The target is a tRNA nucleotidyltransferase from Gammaproteobacteria, or possibly one domain of it: MKDYLLSLLLDLDGIEQDPYYHPEGDALFHSLQVFQHAHQQSDQPLLWAAALFHDVGKACGSKEHDKVGADMLRGVLNERIVWLVEHHLDLLIAPSQTKRKLRKHSLQLKQLQQLRHWDLSGREFNAEVISPQQAITLLDPYFTQIVA

The starting design is a 69-residue minibinder: SPLDAFIRTYGYFKARVGESPGMRRRAIRTASALVRYLEEARYDDPELARAAREAIPEFKRFIEEAKRM

A model of the two together, with the target as the first chain:
């Protein structure tokens, strides 16, 4: 199981992103920054995992990488994490529609808002990041919550 | 299931294996992780156990062939 999750992260190494939106460049570097923000600012391992794996679909290109990434994680990670990854672009693409649809689902909306905030924060050009192996090690004590 | 996820991810990369060394590398990495998963898994269903034993040589052959591309 950890071998698969590690392989997904390693597949992001060297994936260039649009420099206008991502001055940090590399998709793995970005994912590790987002994880570090989530880990530092939340006590919820589900959110740490969602942050770490939110962009794994970019290994297949940018088109619908939210849906592709959710597909790569479905049946492996907890359904809430998969849902967060699948929908992590919704507040960017259709913020008003998303807030309306989730009006009776305040936890889900809050979690998407938190993930979106960390996604935007994880774009520092010169940040120091832990390794993908170290990130998975930090998730290790919580695997019963995180796996499907 | 985790097996279904491995196969979906492998499929995404294998379909594009000729497009770039990056796609080839990702297909190899995913197939290698899948082989390890299949070799280490314990199967309660005899049909799944048989399918895994039959699939491992196929993925290993792909890995060897792709490394030579």
């Amino acid at each position: 199981m950890k071998d698969y999750l590690l392989s997904l992260l390693l597949d992001l190494d060297g994936i260039e992103q649009d420099p206008y939106y991502h001055p940090e460049g590399d998709a793995l570097f970005h994912s590790l920054q987002v994880f570090q923000h989530a880990h530092q600012q939340s006590d919820q391992p589900l959110l740490w995992a969602a942050a770490l794996f939110h962009d794994v679909g970019k290994a297949c290109g940018s088109k619908e990488h939210d849906k592709v990434g959710a597909d790569m994680l479905r049946g492996v990670l907890n359904e809430r994490i998969v849902w967060l990854v699948e929908h992590h672009l919704d507040l960017l693409i259709a913020p008003s529609q998303t807030k309306r649809k989730l009006r009776k689902h305040s936890l889900q909306l809050k979690q998407l808002q938190q993930l979106r905030h960390w996604d935007l924060s994880g774009r520092e050009f010169n940040a120091e990041v832990i390794s993908p192996q170290q990130a998975i090690t930090l998730l290790d004590p919580y695997f019963t919550q995180i796996v499907a | 299931s985790p097996l279904d996820a491995f196969i979906r991810t492998y499929g995404y990369f294998k379909a594009r294996v000729g497009e770039s060394p990056g796609m080839r590398r990702r297909a190899i990495r995913t197939a290698s992780a899948l082989v390890r998963y299949l070799e280490e898994a314990r199967y309660d269903d005899p049909e799944l156990a048989r399918a895994a034993r039959e699939a491992i040589p196929e993925f290993k052959r792909f890995i060897e062939e792709a490394k030579r591309m």

The site spans the target's N-terminal region, including M1, D3, Y4, S7 and D11, and its stretch from A59 to V76. Binder helix 1 lies against target Y4, C60, V68, D71 and M72, while helix 2 presents arginines to target D3 and D11. All structures and binding outcomes here are predicted, not measured.

## Trial 1

With K14→E and P46→E, predicted binding holds about steady. Neither binder position makes lasting contact with the target before or after. The starting design remains the incumbent, the best design so far.

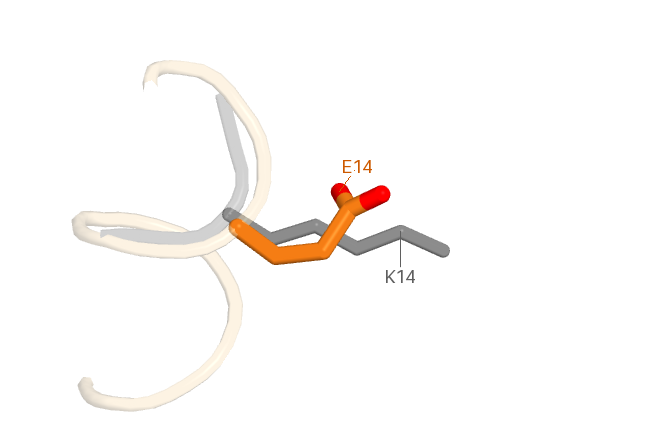
K14→E, with no target residue near enough to draw; close-ups show old side chains in gray, new ones in orange and target residues in blue. These views use one predicted model apiece and draw its polar contacts as dashes; some don't hold up in repeat predictions, and the text doesn't count them.

## Trial 2

For F13→Y, P46→E and K67→R, the predicted binding outlook is positive. Binder Y13 keeps the ring's packing against target D11, A59, C60 and M72, and its hydroxyl adds a hydrogen bond to D11. The other changes lie away from the interface, making tyrosine the plausible, though not isolated, cause. All three are carried forward.

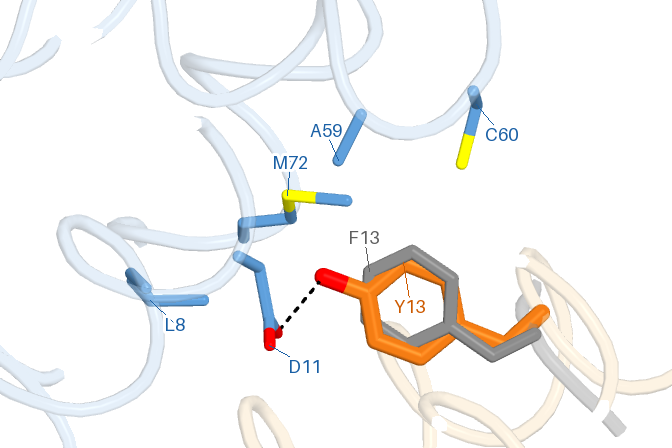
F13→Y with target L8, D11, A59, C60 and M72.

## Trial 3

When it comes to L34→A, modelled binding gets better, and the change is kept. Neither side chain steadily touches the target, so the effect appears indirect. A smaller residue may let the helices settle differently: binder P2 now reaches target M1, and binder R26 regains a hydrogen bond to the target's D11 backbone.

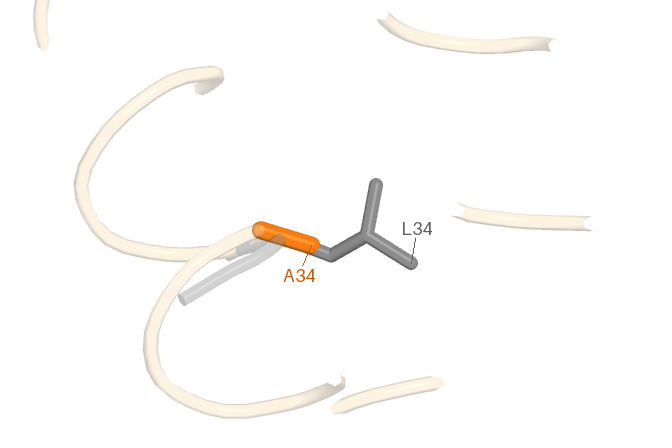
L34→A, with the old binder laid onto the new pose and no target residue in range.

## Trial 4

Against the incumbent, Y12→H is predicted to make a far poorer binder and is dropped. Histidine retains the hydrogen bond to target D71 and the packing on C60 and V68. It loses packing on D71, and binder A33 leaves target D3, but these modest differences hardly explain the decline.

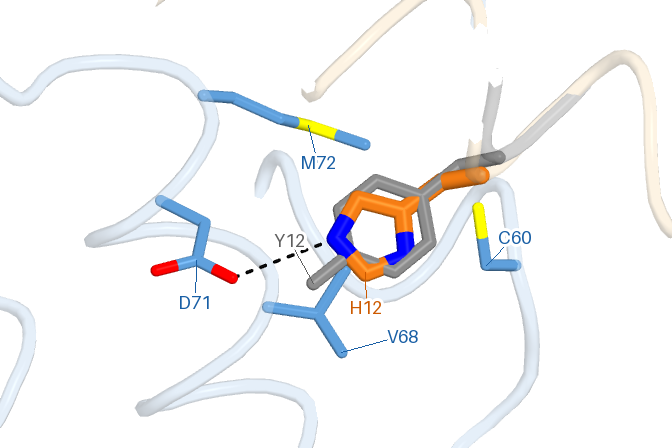
Y12→H with target C60, V68, D71 and M72.

## Trial 5

The R26→L mutant shows greatly diminished predicted binding and is discarded. Leucine still packs on target D11 but cannot replace arginine's hydrogen bonds to the D11 and A59 backbone. Binder R16 also loses its bond to target C60. The exposed backbone here probably needs a polar partner.

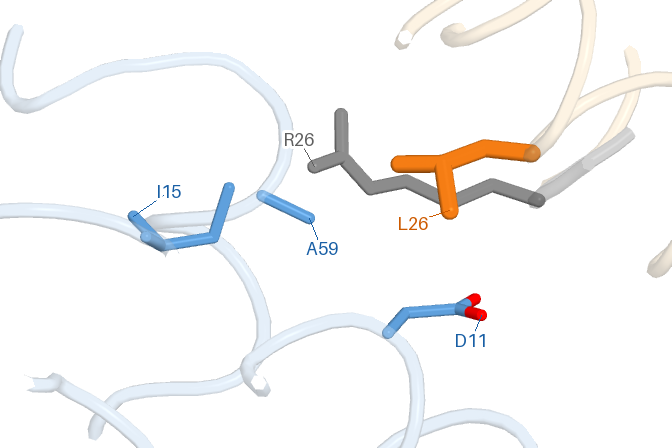
R26→L with target D11, I15 and A59.

## Trial 6

With P2→S, R16→W and R36→N, computed binding is roughly unchanged, so the incumbent stays. Binder S2 trades packing on target M1 for hydrogen bonds to the G75 backbone. Tryptophan loses the bond to target C60, and asparagine loses the salt bridge to target D3. Gains and losses may cancel.

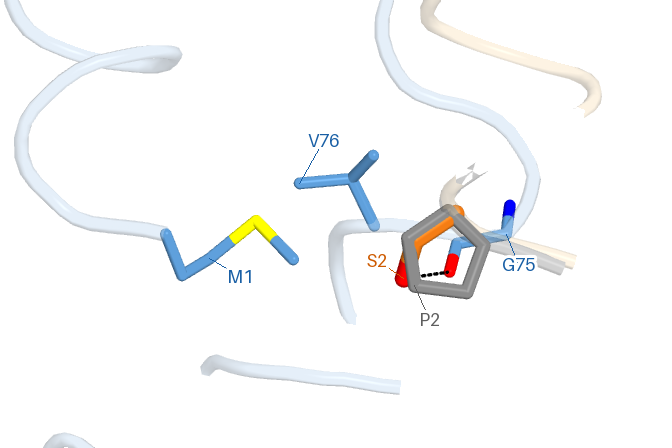
P2→S with target M1, G75 and V76.

## Trial 7

The predicted outlook for A5→P and R29→P is strongly negative, and neither is kept. Binder P5 gains packing on target G75 and V76. Binder P29, however, only grazes target S7, giving up the D11 salt bridge and packing on S7 and L10. Proline also lacks the backbone hydrogen that helices use, so distortion may contribute.

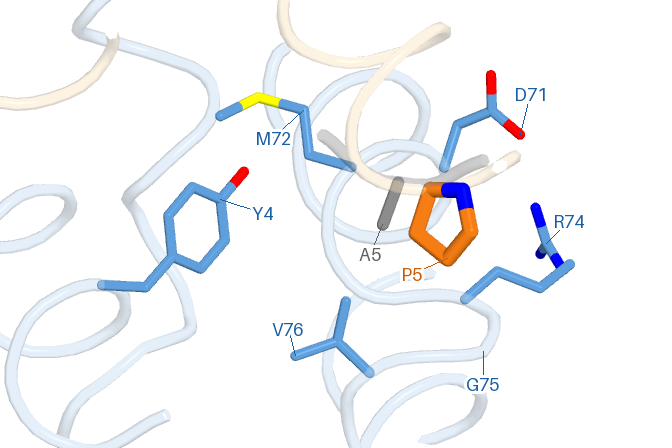
A5→P with target Y4, D71, M72, R74, G75 and V76.

## Trial 8

Turning to R26→N, predicted binding improves, and the change joins the incumbent. Asparagine gives up the hydrogen bond to target A59 but, unlike leucine, keeps the one to the D11 backbone. Binder T30 now bonds to target D11 and packs on Y4, while binder R29 bonds to the target's L10 backbone. A short polar side chain may let helix 2 sit closer.

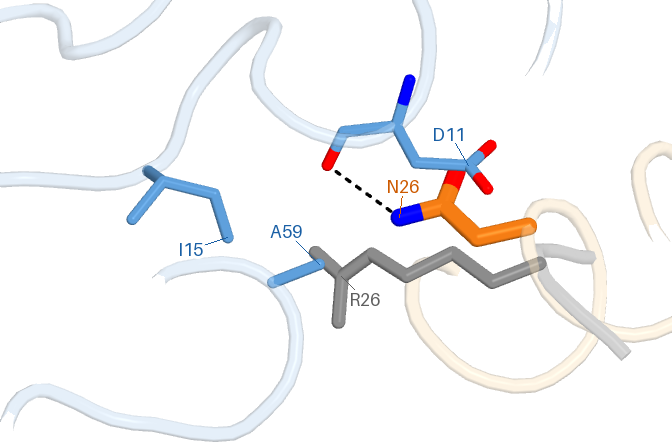
R26→N with target D11, I15 and A59.

## Trial 9

Relative to the incumbent, Y12→H, K14→E and N26→R are expected to give a much poorer binder. Binder H12 keeps the bond to target D71, swapping packing there for C60. Binder R26 regains the target's A59 backbone, and E14 stays out of contact. The contacts offer little explanation, but the changes undo the previous gain and recreate the H12 and R26 pairing of trial 4. None is kept.

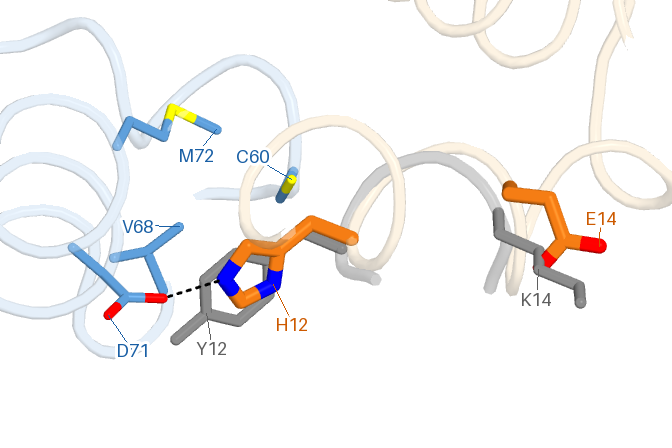
Y12→H and K14→E, with target C60, V68, D71 and M72.

## Trial 10

The mutant carrying Y12→H and P57→E has enhanced predicted binding and becomes the incumbent. Binder H12 packs on target V68 and bonds to D71, while E57 makes no steady contact. Binder R8 gains a salt bridge to target D71, binder T30 bonds to target S7, and binder A34 reaches target Y4. Histidine may suit the pose adopted with N26, or replacing proline may help helix 3; the trial cannot separate these explanations.

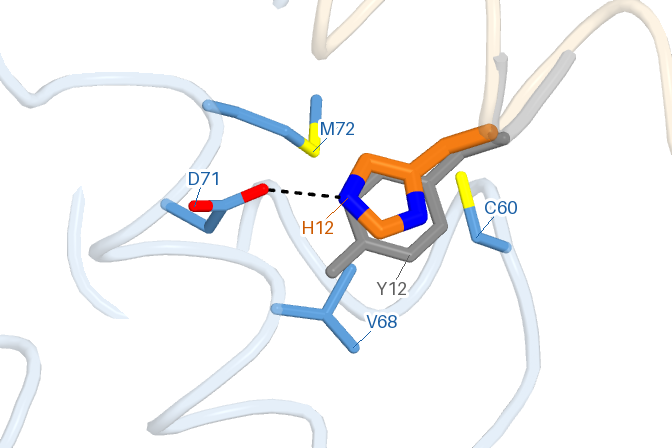
Y12→H with target C60, V68, D71 and M72.

## Trial 11

With Y13→H, R29→S and Y37→D, predicted binding weakens sharply, and the changes are dropped. No reliable pose emerges, so the new contacts are unknown. Binder Y13 and R29 both held target D11, and binder Y37 covered target M1. Disturbing them together plausibly removes too much support.

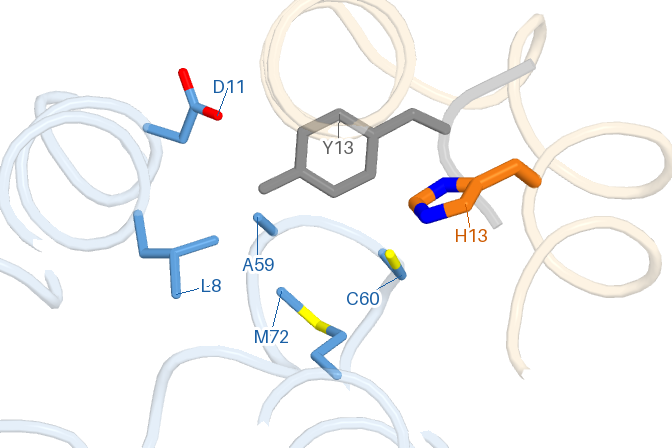
Y13→H with target L8, D11, A59, C60 and M72.

## Trial 12

For R16→K and N26→Q, the computed outlook is strongly negative, and the incumbent stands. Lysine preserves arginine's contacts with target C60. The longer glutamine bonds to the target's D11 side chain instead of its backbone. Binder R8 loses its salt bridge to target D71, and binder R29 its bond to target L10. A shifted pose is plausible, though neither change is tested alone.

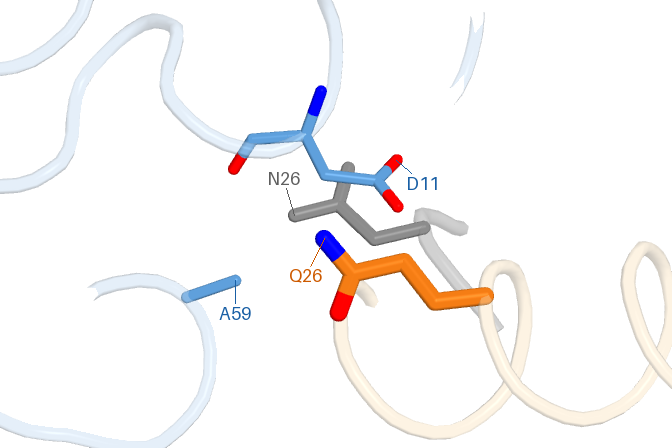
N26→Q with target D11 and A59.

## Trial 13

As for Y37→D alone, modelled binding gets far worse, and the change is rejected. Aspartate still packs on target M1 and even bonds to its backbone, but it places a negative charge near target D3. Binder A33 and A34 also lose target Y4. Charge repulsion and loss of the aromatic ring probably outweigh the new bond.

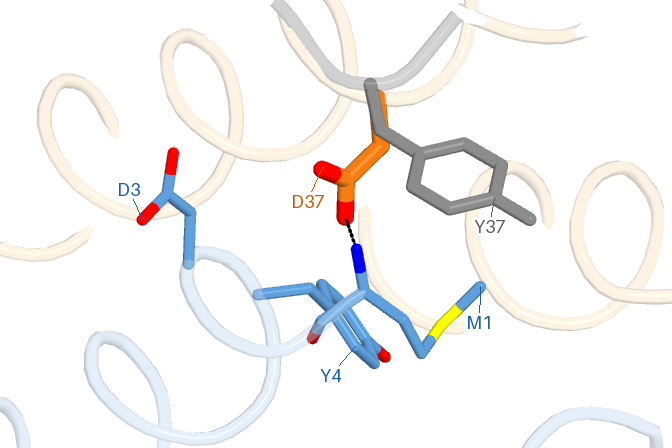
Y37→D with target M1, D3 and Y4.

## Trial 14

Against the incumbent, A5→I and R36→W are predicted to leave a far poorer binder, with no dependable pose. Binder A5 had only brushed target Y4, M72 and R74 through V76, and binder R36 had no steady contact. Added bulk may crowd the interface, but the contacts cannot establish this. Neither change is kept.

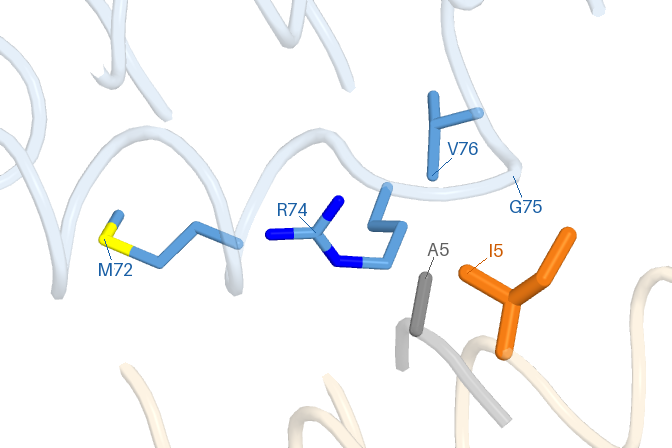
A5→I with target M72, R74, G75 and V76.

## Trial 15

In the mutant with R36→M and Y37→K, predicted binding is greatly diminished, so both are discarded. Position 36 stays out of contact, and lysine loses tyrosine's packing on target M1. Binder Y13 and N26 also loosen their hold on target D11. Since both charges fare badly at position 37, the ring itself may matter, although lysine is not tested alone.

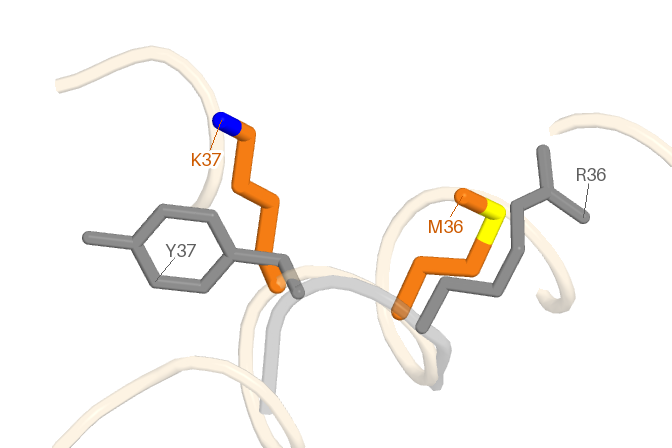
Y37→K and R36→M, with the old binder laid onto the new pose and no target residue in range.

## Trial 16

With R8→A and R29→Q, predicted binding falls steeply, and the incumbent is retained. Binder A8 still touches target D71 but loses the salt bridge and the bonds to the D71 and R74 backbone. Binder Q29 merely grazes target D11, without arginine's salt bridge or contacts with S7 and L10. Losing positive partners for both aspartates is the likely cause, though their shares are unresolved.

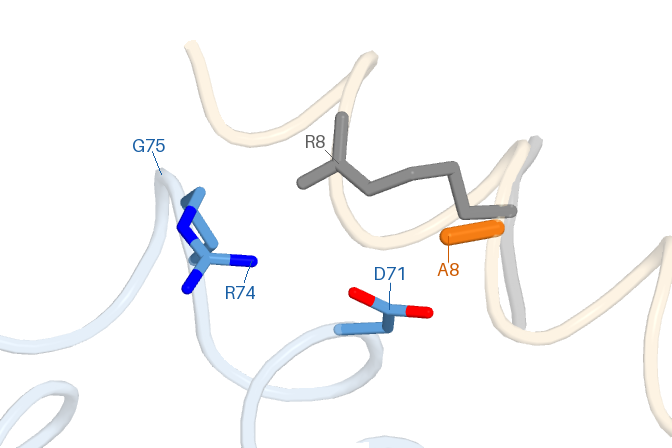
R8→A with target D71, R74 and G75.

## The final design

The best design overall comes from trial 10: SPLDAFIRTYGHYKARVGESPGMRRNAIRTASAAVRYLEEARYDDEELARAAREAIEEFKRFIEEARRM

It carries Y12→H, F13→Y, R26→N, L34→A, P46→E, P57→E and K67→R. It is predicted to bind far better than the starting design, with a confidently modelled interface.

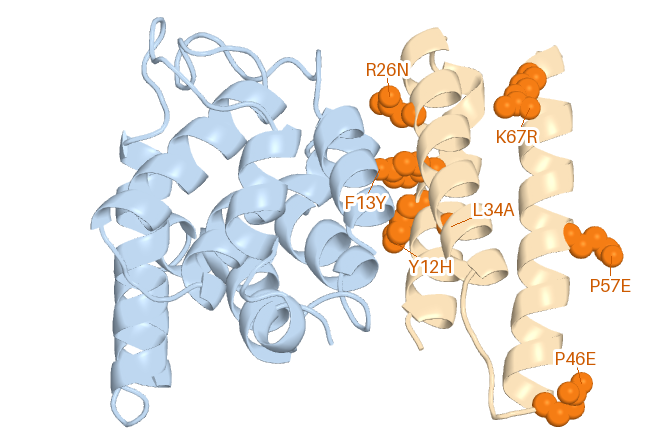
The final complex, with the target in pale blue, the binder in pale orange and side chains differing from the start as orange spheres.

## What the target wants

The predictions favor a binder that engages target D11 and D71 with charge and hydrogen bonds. Around D11, this means arginine at binder position 29, threonine at 30, a short polar asparagine at 26, and tyrosine at 13, whose ring also covers target A59, C60 and M72. Around D71, it means arginine at binder position 8 and a hydrogen-bonding ring at 12. Histidine there is favored only alongside N26 and E57.

At the target's N-terminal end, the models prefer binder Y37 against M1, with binder F6 and small residues at 33 and 34 against Y4. They disfavor leucine at binder position 26 and aspartate at 37, near target D3. Evidence from combined changes also argues against glutamine at 26, lysine at 37, added bulk at 5, prolines in the contacting helices, and removing the arginines at 8 and 29.